# Substitutions in a minibinder against Pneumocystis ALG13

The target is the UDP-N-acetylglucosamine transferase subunit ALG13 from Pneumocystis.

Target sequence: MVENKTVLVTVGSTRFDALILNIQKKSVQNALISQGFSKIVVQYGKSEDIFNQWEPINGMEVSGFSYSKDIEEEFQKSSLIISHAGSGSIIEALELKKQLIVVVNETLMDNHQKELTQIMTDQKYLISSTPENLLYAIQDLNKKELQPFLFSNEPTFQKILDNQMGFN

Starting binder: PPFPALKIVRREYPDGELRVEVRPAEAGVSEEEFLRELRELVREIEEEYPDHYVFVYEDPETGRFLIWALPSGRRQ

Predicted complex (target, then binder):
């Protein structure tokens, strides 16, 4: 049987109309289909009115929710996470080793969220995008070699830090 | 505890994120002393925030170090 891949789109509990609107575009859904995805699960937060406008295309199943106590299960079931720039969502995707596109909200992000997202993009832990460029970010999924994110509590973190700082 | 070799700028954000910028306290600080104190500072942050992931980044353009302590991804 062919594996059916799921993408989780999440804005947490926030309003991010532009992301929810742009993920609905036929070109974006077709790009996901061409990457092997057949299901989109959407945590739309406060953007329910925009989510309710969604008209899925043939070959794409769509479902959504505002909030879930079991959001970790949705992350685990997904092969791709498309997320707002919430550090909690970013860390959960990276901890579970999921492919991650972070979509920036230039009107709502403060400077530290922009800085963190840029650093993680430069280190190749994730792909960053605007809502309008989401199609290109999806097309880039197979073109970029992403690096695993090393967490401080992993056994090798202290050795990597020591090597970088010249202790061995 | 004070870190005499480090100049530390620390800010905690409402989303639970901690950002710590670190540079040498002055031009005369040895690299060995700086890195030893930086490593101790990272350990203290890990102990202070046991449920956070700690990420250390050296900015290649400025040579500053950034320490991020990021929440585990749980909301509320």
């Amino acid at each position: 049987m062919v594996e059916n891949k799921t993408v989780l789109v999440t804005v947490g509990s926030t309003r991010f109309d532009a992301l929810i609107l742009n993920i609905q575009k036929k070109s974006v859904q077709n790009a996901l289909i061409s990457q092997g995805f057949s299901k989109i699960v959407v945590q739309y937060g406060k953007s329910e009115d925009i989510f309710n406008q969604w008209e899925p295309i043939n070959g794409m199943e769509v479902s959504g929710f505002s909030y879930s106590k079991d959001i970790e299960e949705e992350f685990q079931k997904s092969s791709l996470i498309i997320s707002h720039a919430g550090s909690g969502s970013i860390i959960e995707a990276l901890e579970l080793k999921k492919q991650l596109i972070v979509v920036v909200n230039e009107t709502l992000m403060d400077n530290h969220q922009k800085e963190l997202t840029q650093i993680m993009t430069d280190q190749k832990y994730l792909i960053s995008s605007t809502p309008e460029n989401l199609l290109y970010a999806i097309q880039d999924l197979n073109k970029k070699e992403l690096q695993p994110f090393l967490f401080s509590n992993e056994p090798t973190f202290q050795k990597i830090l020591d090597n970088q700082m010249g202790f061995n | 505890p004070p870190f005499p070799a480090l100049k530390i700028v620390r800010r905690e954000y409402p989303d639970g994120e901690l950002r710590v910028e670190v540079r040498p306290a002055e031009a005369g600080v040895s690299e060995e002393e700086f890195l030893r104190e930086l490593r101790e500072l990272v350990r203290e942050i890990e102990e202070e925030y046991p449920d956070h992931y700690v990420f250390v980044y050296e900015d290649p353009e400025t040579g500053r170090f950034l320490i991020w302590a990021l929440p585990s991804g749980r909301r509320q």

All structures, and all verdicts on whether a change helps binding, harms it or leaves it alone, come from computation rather than measurement.

## The C-terminal loop and the sheet

Trial 1 introduces P71K, and the modelled interface improves. Binder Pro71, in the loop after strand 4, only grazes target Ser87 and Ile91, and lysine does little more, also brushing Gly88. The larger changes lie elsewhere: binder Gly73 gains a backbone hydrogen bond with target Gly88, Arg74 meets target Glu72, and Val42 meets target Phe157. Removing the rigid proline may let the loop settle against the target. The variant becomes the working design.

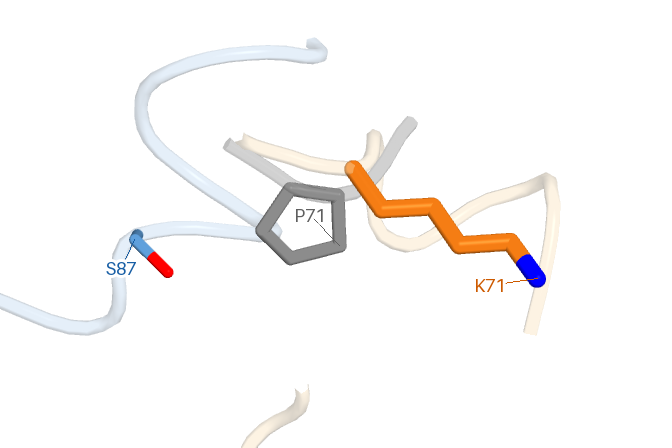
P71K near target Ser87, with the old side chain in gray, the new one in orange and target residues in blue. Dashes in these pictures mark polar contacts in a single prediction; the text goes by what most predictions agree on, which may be fewer bonds.

With F55L, trial 2 ranks lower than the working design. Binder Phe55, on strand 3, rests against target Ile119, Tyr125 and Phe149. Leucine keeps Phe149 and reaches Phe151 but gives up the other two, and the binder shifts on the target. Hydrophobicity alone seems insufficient here, perhaps because a broad ring is needed to span the patch.

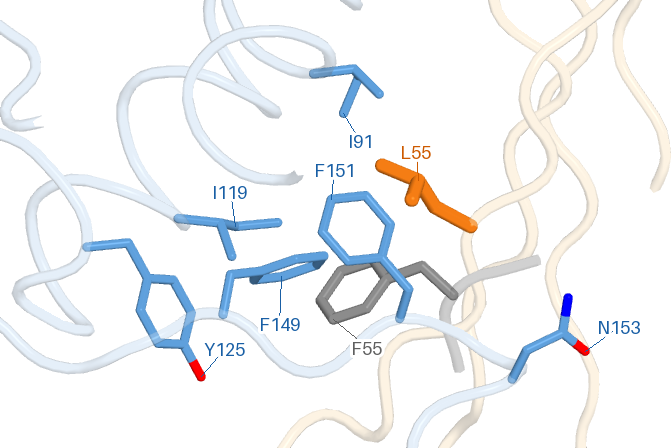
F55L with target Ile91, Ile119, Tyr125, Phe149, Phe151 and Asn153.

Trial 3, F55H, is expected to be a much weaker binder. No reliable placement on the target emerges, so the histidine's contacts cannot be described. Its ring is smaller and more polar than that of phenylalanine, and probably suits the hydrophobic patch poorly. Phe55 stays.

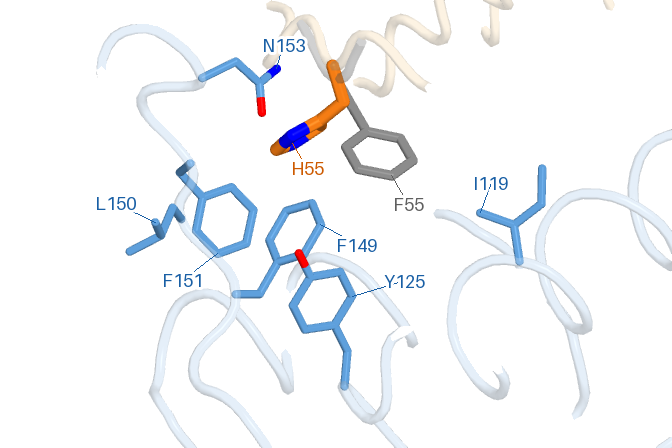
F55H, superimposed on the earlier design's pose, with target Ile119, Tyr125, Phe149, Leu150, Phe151 and Asn153.

In trial 4, Y13L/E17S/Y53R leaves the ranking about the same. On binder strand 1, Leu13 contacts target His112 as tyrosine did. On strand 2, Ser17 loses the glutamate's hydrogen bonds to target Ser87 and His112. On strand 3, Arg53 preserves the tyrosine's packing with target Ile91, Glu95 and Phe151, and turns the hydrogen bond to Glu95 into a salt bridge. Gains and losses may cancel, and the set is not adopted.

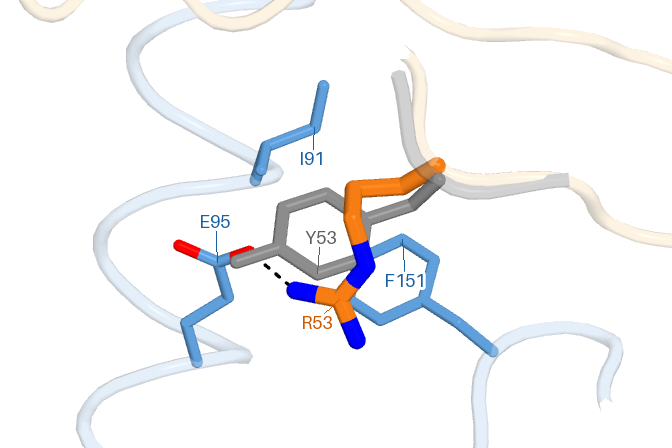
Y53R with target Ile91, Glu95 and Phe151.

The predicted effect of E58Y in trial 5 is negative. Binder Glu58, on strand 3, has no lasting contact with the target, and tyrosine only skims target Ile160 and Gln164. The backbone bond from binder Gly73 to target Gly88 disappears, but it also did so without a net cost in trial 4. The contacts offer no clear explanation, and Glu58 is retained.

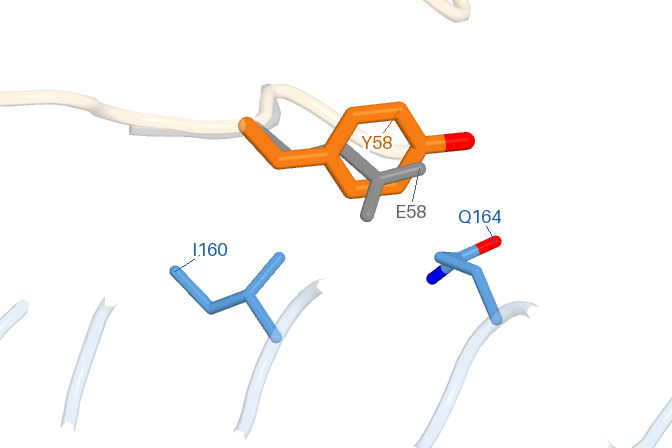
E58Y with target Ile160 and Gln164.

## Around target His112

E17D/F65W makes trial 6 a better predicted binder. The shorter Asp17 keeps the hydrogen bond to target Ser87 and gives up the one to His112, which binder Asp15 now supplies. Position 65, on binder strand 4, makes no consistent target contact here as either phenylalanine or tryptophan. The rearranged polar contacts may help, as might an indirect effect of the larger ring, but the trial cannot separate the two. Both substitutions join the working design.

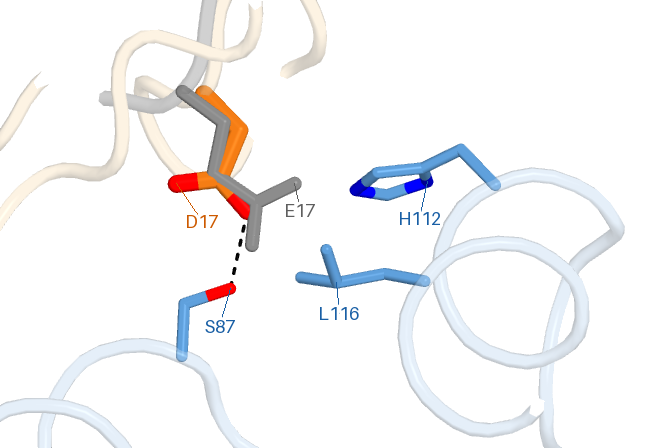
E17D with target Ser87, His112 and Leu116.

Trial 7 makes W68F and ranks higher. Binder Trp68, on strand 4, lies against target His112, Glu115, Leu116 and Ile119, and phenylalanine keeps all but His112. Farther away, the backbone at binder positions 54 and 56 gains hydrogen bonds to target Asn153, and binder Arg39 forms a salt bridge with target Glu154. The smaller ring may let the sheet seat more comfortably while still covering the nonpolar face of this target helix. Phe68 is carried forward.

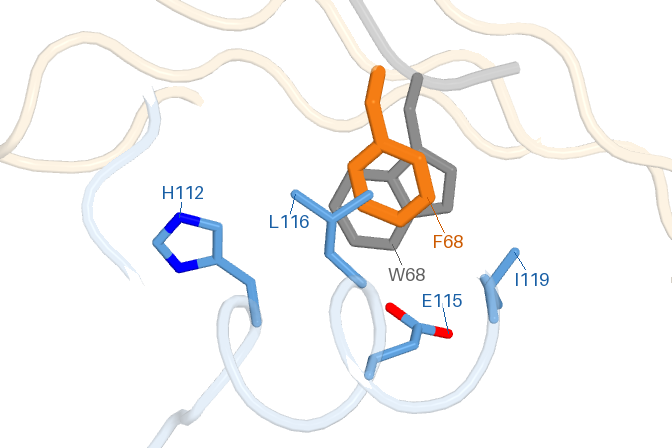
W68F with target His112, Glu115, Leu116 and Ile119.

After Y13S in trial 8, the modelled interface deteriorates. Serine still touches target His112, but binder Asp15 loses its hydrogen bond to that histidine, and binder Phe55 loses contact with target Leu116. Since leucine was tolerated within trial 4, position 13 may need some bulk, though not necessarily a ring, to support this region. Tyr13 remains.

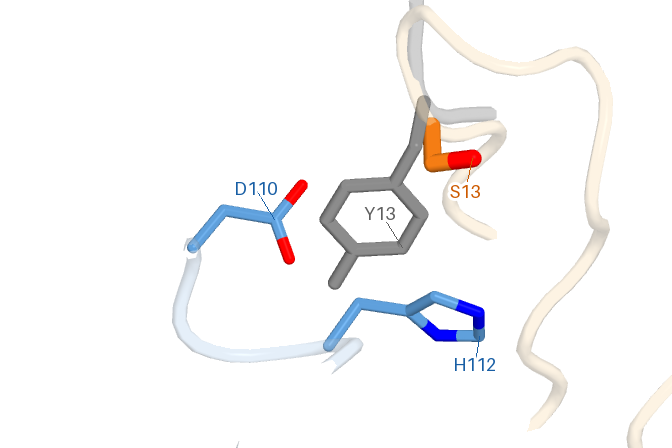
Y13S with target Asp110 and His112.

## Strand 3 and helix 1

Trial 9, V56I, has no clear predicted effect. Binder Val56, on strand 3, contacts target Asn153 and hydrogen-bonds to it through the backbone. Isoleucine preserves both interactions and extends to target Thr156 and Phe157, while binder Glu31 gains a hydrogen bond to target Gln164. These additions do not lift the ranking, so the working design is unchanged.

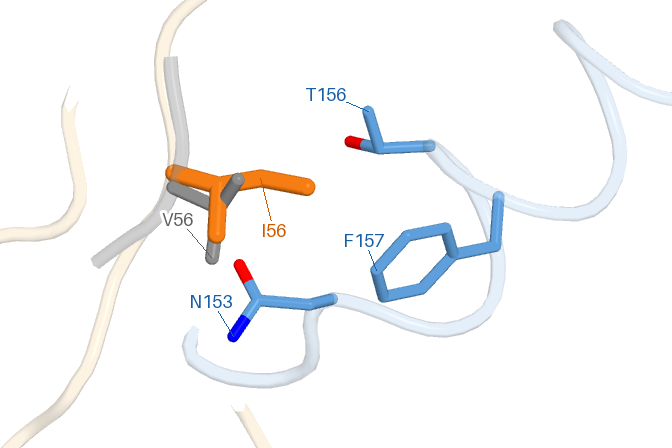
V56I with target Asn153, Thr156 and Phe157.

V56L in trial 10 also ranks level with the working design. Leucine keeps the backbone bond to target Asn153 and moves its side-chain contact to Phe157. The position appears to accept several aliphatic shapes, plausibly because each can make the same backbone bond. The leucine is not taken up.

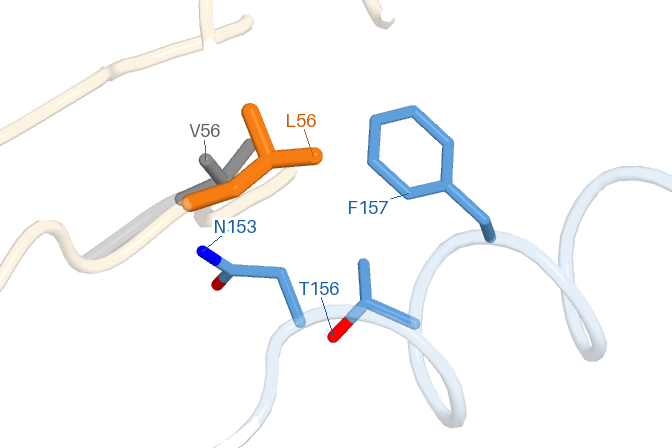
V56L with target Asn153, Thr156 and Phe157.

Trial 11 combines R11A/Y53G and is a poorer predicted binder. Position 11, on binder strand 1, engages the target neither before nor after. Binder Tyr53 by now lies against target Ile91, Phe149 and Phe151 and hydrogen-bonds to the Leu150 backbone, whereas glycine has only glancing contact with Glu95 and Phe151. The contacts of binder helix 1 also rearrange. Losing the tyrosine is the likelier cause, as glycine removes packing that arginine could supply and tends to destabilize strands, but neither substitution is tested alone. Both are discarded.

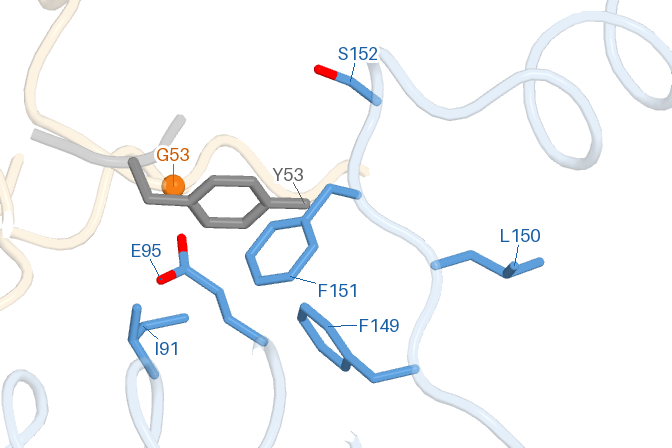
Y53G with target Ile91, Glu95, Phe149, Leu150, Phe151 and Ser152.

With E46Q in trial 12, predicted binding is essentially unchanged. Binder Glu46, on helix 1, is only just within reach of target Asn153, and glutamine makes no persistent contact. The charge seems to matter little in this pose, and the working design keeps the glutamate.

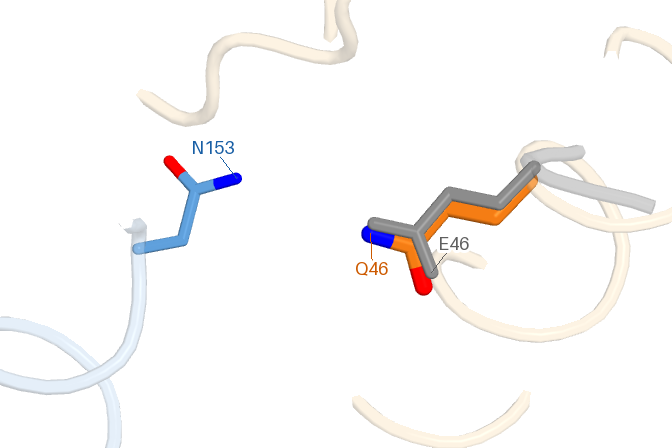
E46Q with target Asn153.

Trial 13 applies E32K/R39W, both on binder helix 1, and the ranking holds steady. Lys32 rests against target Gln164, which glutamate only brushed. Trp39 maintains the arginine's contact with target Phe157 but cannot form its salt bridge with Glu154. That bridge may be dispensable, or the new packing may offset its loss. The pair is not kept.

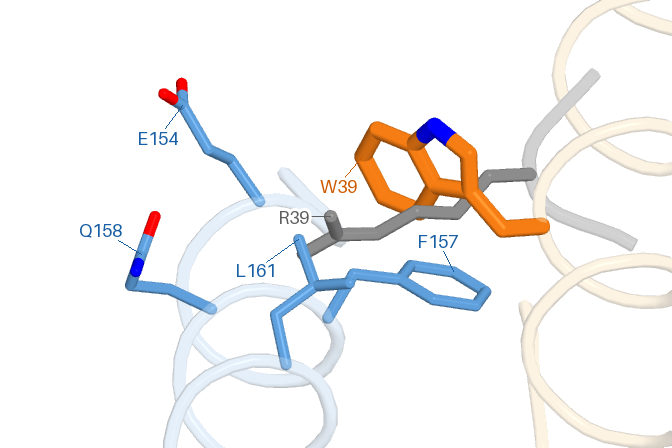
R39W with target Glu154, Phe157, Gln158 and Leu161.

The predicted effect of V54S/L70T in trial 14 is strongly negative. On binder strand 3, Ser54 hydrogen-bonds to target Ser152 through both backbone and side chain, while the backbone bonds from positions 54 and 56 to Asn153 are lost. On strand 4, Thr70 keeps the leucine's contact with target Ser87 and touches Ile91, but no longer reaches Leu116. Each substitution puts a smaller, polar residue in place of a hydrophobic one, and the new hydrogen bonds apparently do not compensate. Either or both could be responsible, and both are dropped.

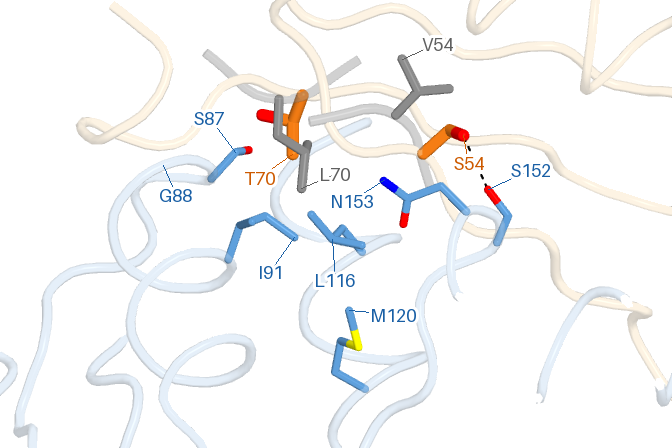
V54S/L70T with target Ser87, Gly88, Ile91, Leu116, Met120, Ser152 and Asn153.

## The sheet edge and the interface rim

For V54L/V56I/G73R in trial 15, the modelled interface improves. Binder Leu54 only grazes target Asn153, and Ile56 lies against target Asn153, Thr156 and Phe157. Neither retains its backbone bond to Asn153, so losing those bonds is unlikely by itself to explain trial 14. In the binder's C-terminal loop, Gly73 had only a faint contact with target Gly88, whereas Arg73 reaches target Ile71 and forms a salt bridge with Glu92. Binder Arg64 also pairs with target Glu115.

Because V56I was neutral alone, the gain probably involves one or both of the other substitutions. The new charge pairing of Arg73 is plausible as a source, though it is not isolated. All three enter the working design.

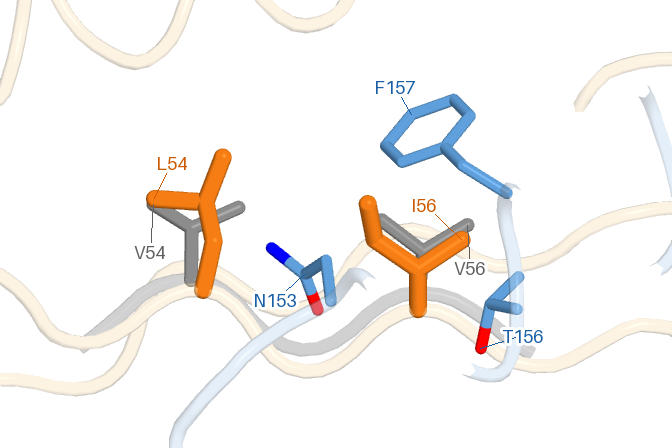
V54L/V56I with target Asn153, Thr156 and Phe157.

Trial 16, E58M/R64E, ranks about equal to the working design. Binder Glu58 had a marginal contact with target Lys159, and methionine has no regular partner. Reversing the charge at position 64, on binder strand 4, removes the salt bridge to target Glu115. Binder Tyr53 also loses its bond to the target Leu150 backbone, while binder Leu35 and Arg39 gain contacts with target Leu161 and Gln158, respectively. The Arg64 bridge thus appears nonessential, but the pair offers no advantage and is set aside.

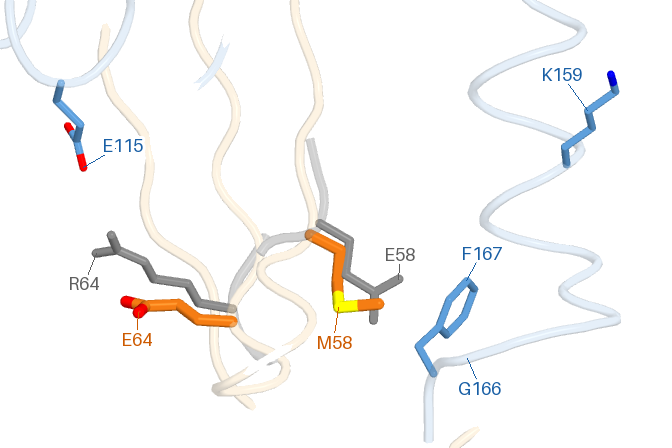
E58M/R64E with target Glu115, Lys159, Gly166 and Phe167.

Y13W/R39G in trial 17 is expected to give a weaker binder. Binder Trp13 keeps the contact with target His112 and adds Asp110. Gly39 abandons target Phe157 and merely brushes Ile160 and Gln164, and the bond from binder Tyr53 to the target Leu150 backbone is lost. Glycine removes packing that both arginine and tryptophan provided and may destabilize helix 1, although a penalty from Trp13 cannot be excluded. Neither substitution is retained.

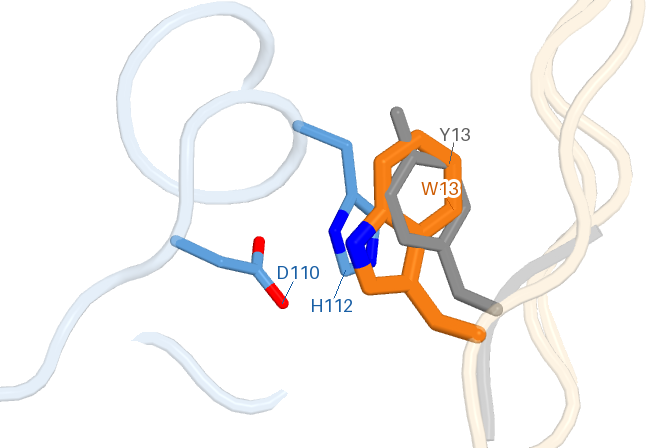
Y13W with target Asp110 and His112.

## The resulting interface

The best design overall is that of trial 15, which carries E17D/V54L/V56I/F65W/W68F/P71K/G73R. It ranks far higher than the starting binder, and its interface is predicted with confidence.

Final binder: PPFPALKIVRREYPDGDLRVEVRPAEAGVSEEEFLRELRELVREIEEEYPDHYLFIYEDPETGRWLIFALKSRRRQ

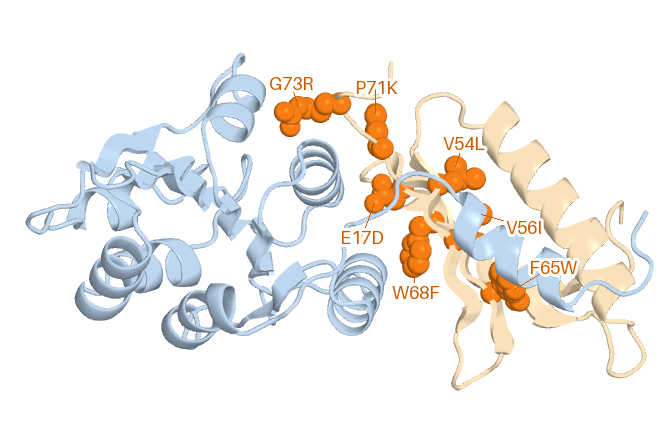
The whole final complex, with the target in pale blue, the binder in pale orange and side chains that differ from the start as orange spheres.

The predictions favor a hydrophobic sheet face built on binder strands 3 and 4. Position 55 prefers phenylalanine to leucine or histidine, and in the final model it covers target Leu116, Ile119 and Phe149. Position 68 prefers phenylalanine to tryptophan beside target Glu115, Leu116 and Ile119. Position 53 appears to need a long side chain, such as tyrosine or arginine, across target Ile91 and Phe151. Positions 54 and 70 are best left hydrophobic, on the evidence of a joint substitution, and position 56 accepts valine, isoleucine or leucine. Beside the sheet, a large side chain at binder position 39 maintains contact with target Phe157.

Around this core, the favored design places binder Tyr13, Asp15 and Asp17 by target His112, with Asp17 also bonding to Ser87. Its C-terminal loop has lysine in place of proline at position 71, and binder Arg73, Arg74 and Arg75 pair with target Glu92, Glu72 and Glu95, respectively.

The predictions argue against serine at binder position 13, tyrosine at 58 and, less certainly, glycine at 39 or 53. They also caution against trading hydrophobic packing for small polar residues, or assuming that an extra contact or salt bridge will necessarily improve a design.